The target is an OmpA-like domain-containing protein from Legionellales, possibly a single domain of it: MQKRLETQGVRVITIGQNYLISIPAAAVFANNSPRVRWESYGLLNDVACYLKQFRKVAVNVNAFTGKCVSPPRDLALTAARSRAVADYLWSQNIDSRFIFTHGLGSDKPILALVKKGDQSINSRIEITFRDEVA

The starting binder is a nanobody of 121 residues: QVQLQESGGGLVQAGGSLRLSCAASGRIDDNYAMGWFRQAPGKEREFVAAIRWRTSPTNYADSVKGRFTISRDNAKNTVYLQMNSLKPEDTAVYYCAAGFGIRREEYVEYWGQGTQVTVSS

The two are predicted to dock like this:
Amino acid sequence: MQKRLETQGVRVITIGQNYLISIPAAAVFANNSPRVRWESYGLLNDVACYLKQFRKVAVNVNAFTGKCVSPPRDLALTAARSRAVADYLWSQNIDSRFIFTHGLGSDKPILALVKKGDQSINSRIEITFRDEVA
Amino acid sequence: QVQLQESGGGLVQAGGSLRLSCAASGRIDDNYAMGWFRQAPGKEREFVAAIRWRTSPTNYADSVKGRFTISRDNAKNTVYLQMNSLKPEDTAVYYCAAGFGIRREEYVEYWGQGTQVTVSS
Repeated sequence: MQKRLETQGVRVITIGQNYLISIPAAAVFANNSPRVRWESYGLLNDVACYLKQFRKVAVNVNAFTGKCVSPPRDLALTAARSRAVADYLWSQNIDSRFIFTHGLGSDKPILALVKKGDQSINSRIEITFRDEVA
Repeated sequence: QVQLQESGGGLVQAGGSLRLSCAASGRIDDNYAMGWFRQAPGKEREFVAAIRWRTSPTNYADSVKGRFTISRDNAKNTVYLQMNSLKPEDTAVYYCAAGFGIRREEYVEYWGQGTQVTVSS
């Protein structure tokens, strides 16, 4: 499962029981849009399937954009994107008590001077959780 | 503090329909889901359907997909379960449930008192 995600540009980072799944925005959304592209649901199904193997109390869905048009617009776009992904994951029953969303705009860049829009490495969805072994 | 009040249960012939209602009193967190569980005699309480508050993602148990529809009226602070094509196997006490996540019984924060649904063959 993880290798299939990685071939689609998804990165999975683990430190102990903490997980971070990074998904390029371009893999999920049309450019500058909060709408999940219909052809991206296969990727989101793979993400949901991967998430189901963990017992989790909380999953955080965070969205970021690259170079901004304005802070209010960037916050609104990333909030809508994080919610769109979170709502889909919730409907797929990812076995988590809580699913939180955060639109973080452009104020948390991985790399500040990169390509604009959804092509930017900074334009992404991050899904974080702790695997609750018990 | 949230209180949940179910209504709409009763006796119905197989193939018939019922609509259950659950009115919530008090302030509900915007991120709370609302939904339904049911418990047949001698069985464990099982998940039926859920909908997130103020949004429309829905989730259904496999046994009710295509027959039951969950909806909500934000103005009335009420969630509904439209039950169509009812079968004797749907006979149970139906409980309204609320919480941040309610897909599993242990996630439910608030329960209603339950309403009886009886489907005769």

The site centres on target residues R83, D87 and W90 in a helix, N93, D95, S96 and R97 in the following loop, and F98 in a strand. The nanobody's CDR2 loop lies against the helix, while CDR3 meets the loop and strand. Numbering runs sequentially along each chain and follows no antibody scheme. All structures and effects here are computed, not measured. Each variant is built on the best design so far, the current lead, and compared with it.

## Variant 1: R52→T

With R52→T installed, the nanobody is predicted to be an inferior binder. In the starting design, this CDR2 arginine forms a salt bridge with target D87 and rests against target W90. The threonine variant cannot be placed reliably, so its contacts are unknown. One inference is that a short, polar side chain covers the tryptophan ring poorly. R52 stays.

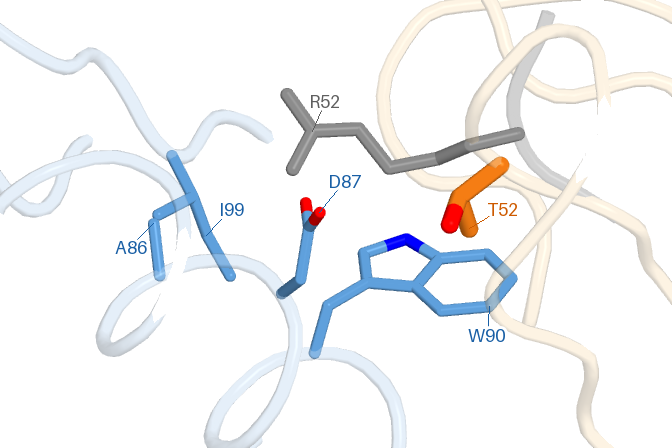
R52→T laid onto the earlier pose, with the old side chain gray, the new one orange, and target residues including D87 and W90 blue. Dashes in these pictures mark polar contacts in a single prediction; some don't hold up in repeat predictions, and the text doesn't count them.

## Variant 2: Y107→W

Y107→W is predicted to improve binding by a large margin. The CDR3 tyrosine hydrogen-bonds to target D95 and lies against S96 and R97. Tryptophan gives up that bond and packs against all three, while binder N59 loses its hydrogen bond to the target W90 backbone. The broader ring seems to gain more by covering this loop than those bonds were worth. This variant becomes the current lead.

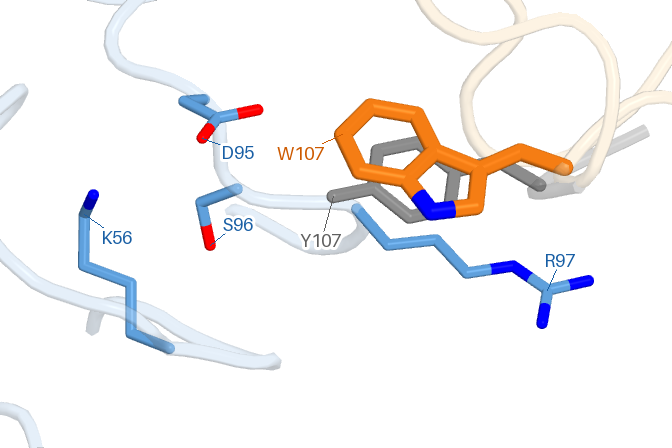
Y107→W beside target K56, D95, S96 and R97.

## Variant 3: P57→S

Predicted affinity after P57→S stands below that of the current lead. The CDR2 proline sits against target D87 and W90. Serine keeps both contacts and adds a hydrogen bond to the D87 backbone, and binder R52 regains a salt bridge to D87. The contacts do not explain the decline, though proline's rigidity may help shape CDR2. P57 is kept.

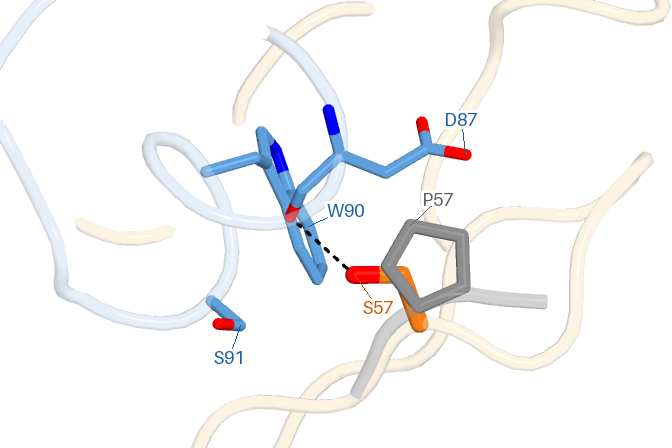
P57→S with target D87, W90 and S91.

## Variant 4: R103→T and W107→V

For R103→T with W107→V, the prediction is a steep decline from the current lead. In CDR3, R103 touches target N93, and W107 covers target D95 through R97. With both shortened, no dependable bound arrangement emerges. Lost coverage of the target loop is a plausible cause, but the two effects cannot be separated. Neither replacement is kept.

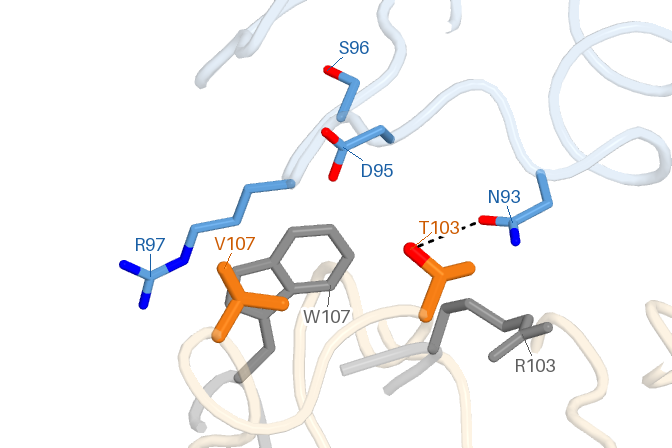
R103→T and W107→V with target N93, D95, S96 and R97.

## Variant 5: G101→N

G101→N, within CDR3, has an essentially neutral influence on predicted binding. Glycine only grazes target R97, whereas asparagine hydrogen-bonds to the target S96 backbone. Elsewhere, binder N31, R52 and N59 gain polar contacts with target T101, D87 and N93, respectively. However, N59 loses its bond to the target S91 backbone, and binder E109 loses its salt bridge to R97. These changes may simply cancel, and G101 remains.

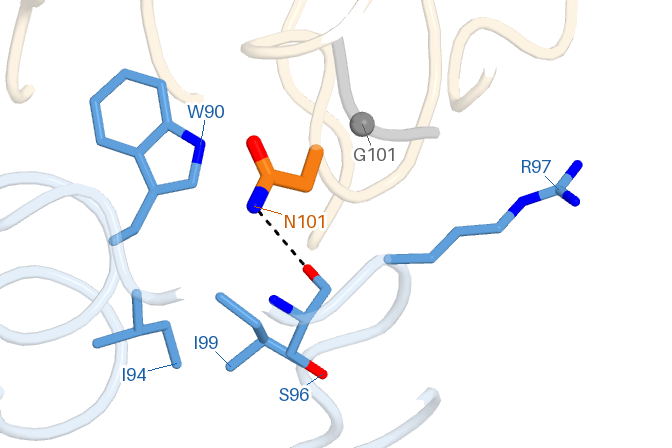
G101→N among target residues including S96 and R97.

## Variant 6: A33→I and W107→D

With A33→I and W107→D installed, the nanobody is expected to be a far inferior binder. A33 in CDR1 contacts target W90, W107 lies along the target loop, and the variant has no trustworthy pose. Isoleucine could crowd W90, while aspartate removes a ring and brings negative charge near target D95. Either could contribute, and both are dropped.

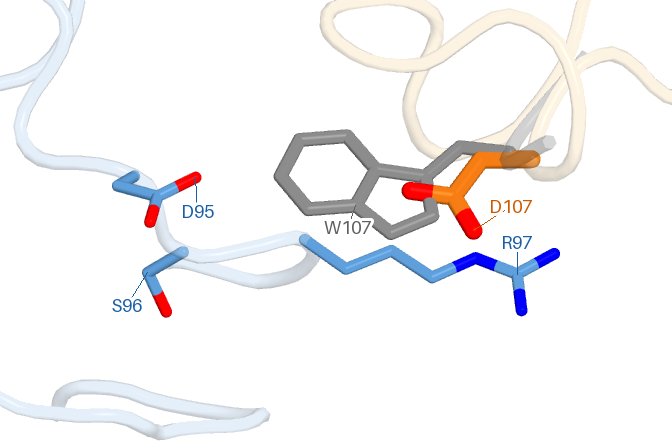
W107→D laid onto the earlier pose, beside target D95, S96 and R97.

## Variant 7: I51→Y and W107→Y

Together, I51→Y and W107→Y are predicted to impair binding severely. I51 in CDR2 makes only glancing contact with target W90, and the variant's contacts are too uncertain to read. Returning to tyrosine at 107 undoes the large gain of variant 2, which could account for the result without any harm from I51→Y. The current lead is unchanged.

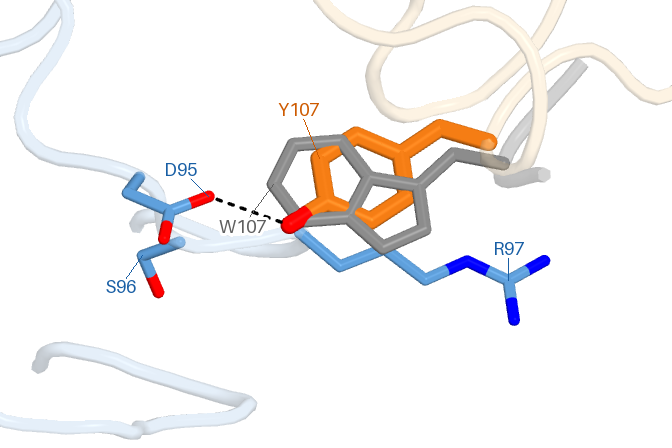
W107→Y with target D95, S96 and R97.

## Variant 8: A50→E

Computed affinity after A50→E stands far below that of the current lead. This CDR2 alanine rests its methyl group on target W90. The glutamate variant yields no reliable complex, possibly because a longer, charged side chain needs both room and water, and this nonpolar contact offers little of either. A50 stays.

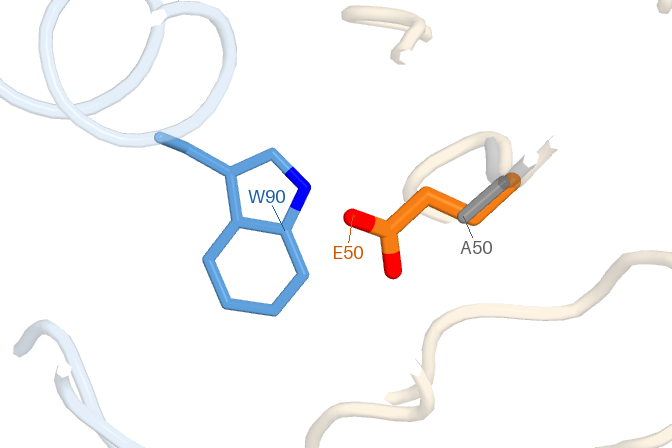
A50→E next to target W90.

## Variant 9: N59→R

For N59→R, the affinity prediction is a decline from the current lead. The CDR2 asparagine touches target W90 and hydrogen-bonds to the S91 backbone. Arginine spreads across target W90, S91 and N93, bonding to N93 and the W90 backbone, and the backbone of binder Y60 also bonds to N93. Binder R104, however, now sits near the like-charged target R55. That repulsion, or the cost of ordering a flexible arginine, may outweigh the added contacts. N59 is retained.

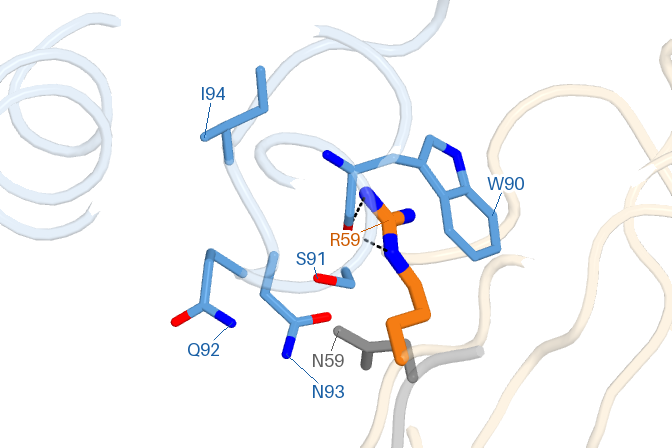
N59→R with target residues including W90, S91 and N93.

## Variant 10: P57→I and W107→D

P57→I in CDR2 and W107→D in CDR3 are together predicted to strongly disfavor binding. They replace the proline against target D87 and W90 and the ring over D95 through R97, and no credible pose results. Disturbing the helix and loop contacts at once may be responsible, although each replacement's share is unknown. Both are discarded.

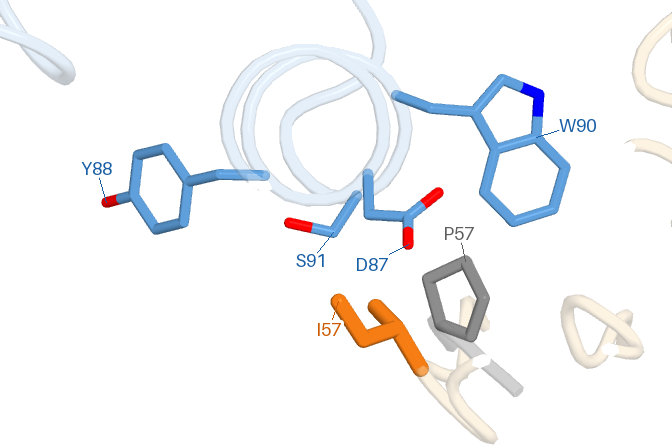
P57→I with target D87, Y88, W90 and S91.

## Variant 11: T58→E

With T58→E installed, the nanobody is modelled as a roughly equivalent binder. Both threonine and glutamate merely brush target W90 and S91, although binder N59 gains a hydrogen bond to the W90 backbone. This CDR2 position seems peripheral enough to accept a charge, in contrast to position 50. The current lead keeps T58.

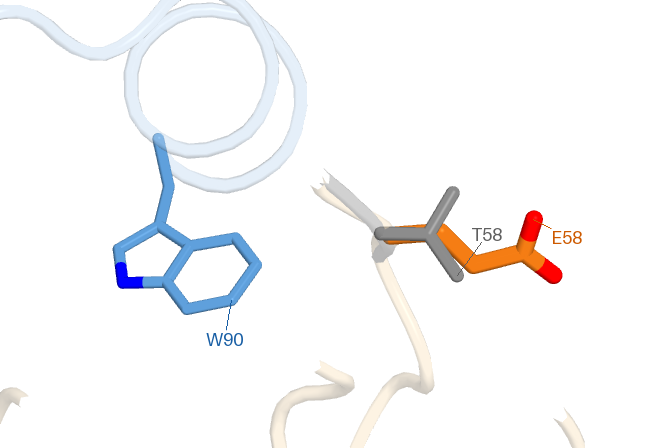
T58→E near target W90.

## Variant 12: W107→G

W107→G is expected to impair binding greatly. Glycine removes the whole side chain that covers target D95, S96 and R97, and the nanobody can no longer be positioned with confidence. This single replacement points to the importance of the ring's packing, though extra flexibility in CDR3 could also matter. W107 stays.

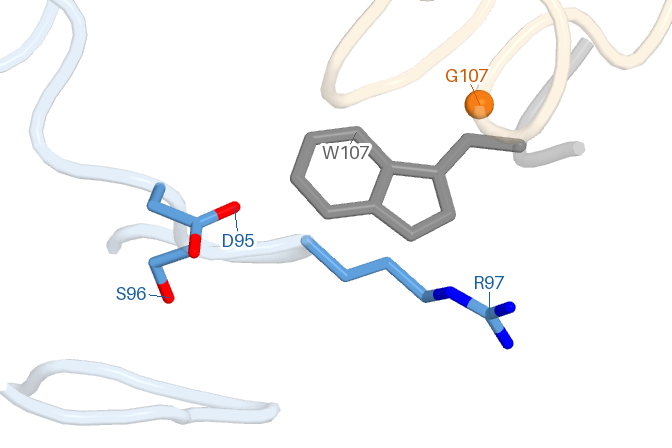
W107→G with target D95, S96 and R97.

## Variant 13: F100→Y and R103→F

Predicted affinity after F100→Y and R103→F stands above that of the current lead. At CDR3 position 100, tyrosine keeps phenylalanine's contact with target F98. At 103, phenylalanine keeps arginine's contact with target N93 and also reaches W90. The salt bridge from binder R52 to target D87 reappears too. Added aromatic packing on W90 is a reasonable explanation, but neither replacement is tested alone. Both enter the current lead.

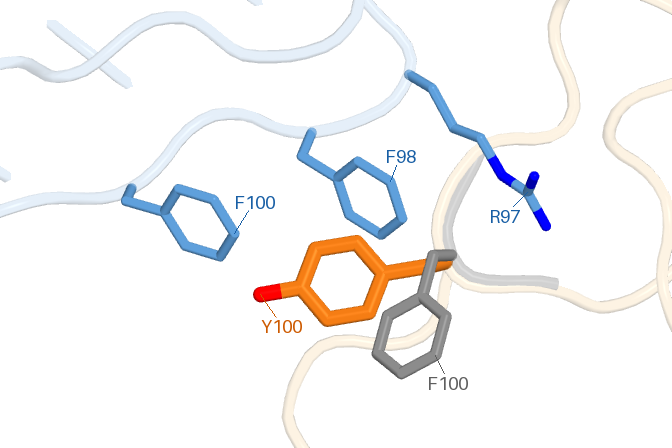
Binder F100→Y with target R97, F98 and the target's own F100.

## Variant 14: W107→D

For W107→D alone, the prediction is a large decline from the current lead. The tryptophan lies across target D95, S96 and R97, while the aspartate variant has no reliable placement. Lost packing and repulsion from D95 are both plausible. This replacement could therefore account for variants 6 and 10, leaving the effects of A33→I and P57→I unresolved. W107 is kept.

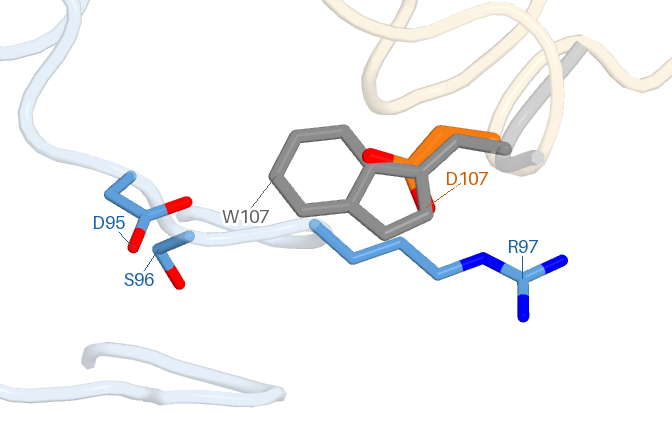
W107→D beside target D95, S96 and R97.

## Variant 15: R52→L

R52→L, within CDR2, is predicted to favor binding. Arginine forms a salt bridge with target D87, hydrogen-bonds to the I99 backbone and leans on W90. Leucine keeps only the W90 contact, so the polar interactions appear dispensable here. It may offer the ring a better nonpolar surface than threonine does in variant 1, although the two are tried in different backgrounds. L52 is carried forward.

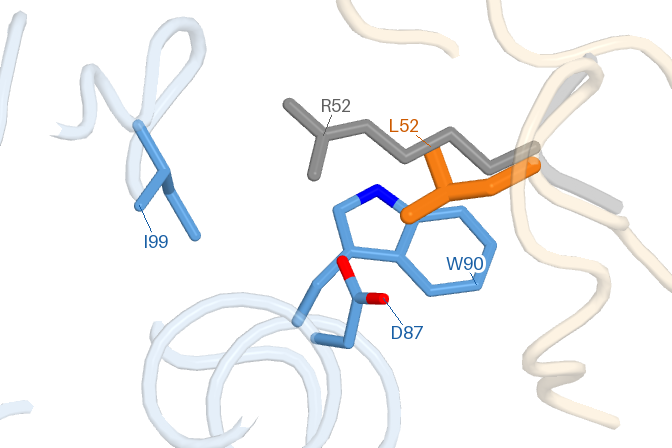
R52→L with target D87, W90 and I99.

## The final design

Variant 15 is the best design overall. It carries R52→L, F100→Y, R103→F and Y107→W, has a confidently modelled interface, and is predicted to bind far better than the start.

Its sequence is: QVQLQESGGGLVQAGGSLRLSCAASGRIDDNYAMGWFRQAPGKEREFVAAILWRTSPTNYADSVKGRFTISRDNAKNTVYLQMNSLKPEDTAVYYCAAGYGIFREEWVEYWGQGTQVTVSS

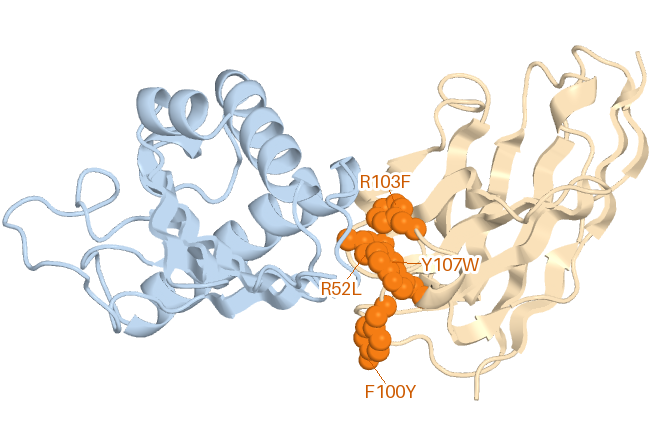
The final complex, with the target pale blue, the binder pale orange and the side chains that differ from the start as orange spheres.

The predictions favor a binder that covers two patches of this target. The loop from D95 to R97 is best served by a broad aromatic ring at binder position 107, where tryptophan clearly outperforms tyrosine. Target W90 suits nonpolar neighbours: a small alanine at binder position 50, leucine at 52 and proline at 57. Binder F103, also on W90, and Y100, on target F98, are favored as a pair. Around these, binder T55 and N59 hydrogen-bond to target D87 and the S91 backbone, and R104 pairs with target D95, though T55 and R104 are never varied.

The predictions argue against small or acidic residues at 107, glutamate at 50, threonine at 52, serine at 57 and arginine at 59. The replacements tried at 58 and 101 are tolerated without benefit. Overall, the predictions favor well-fitted packing on W90 and the adjacent loop over additional hydrogen bonds or salt bridges.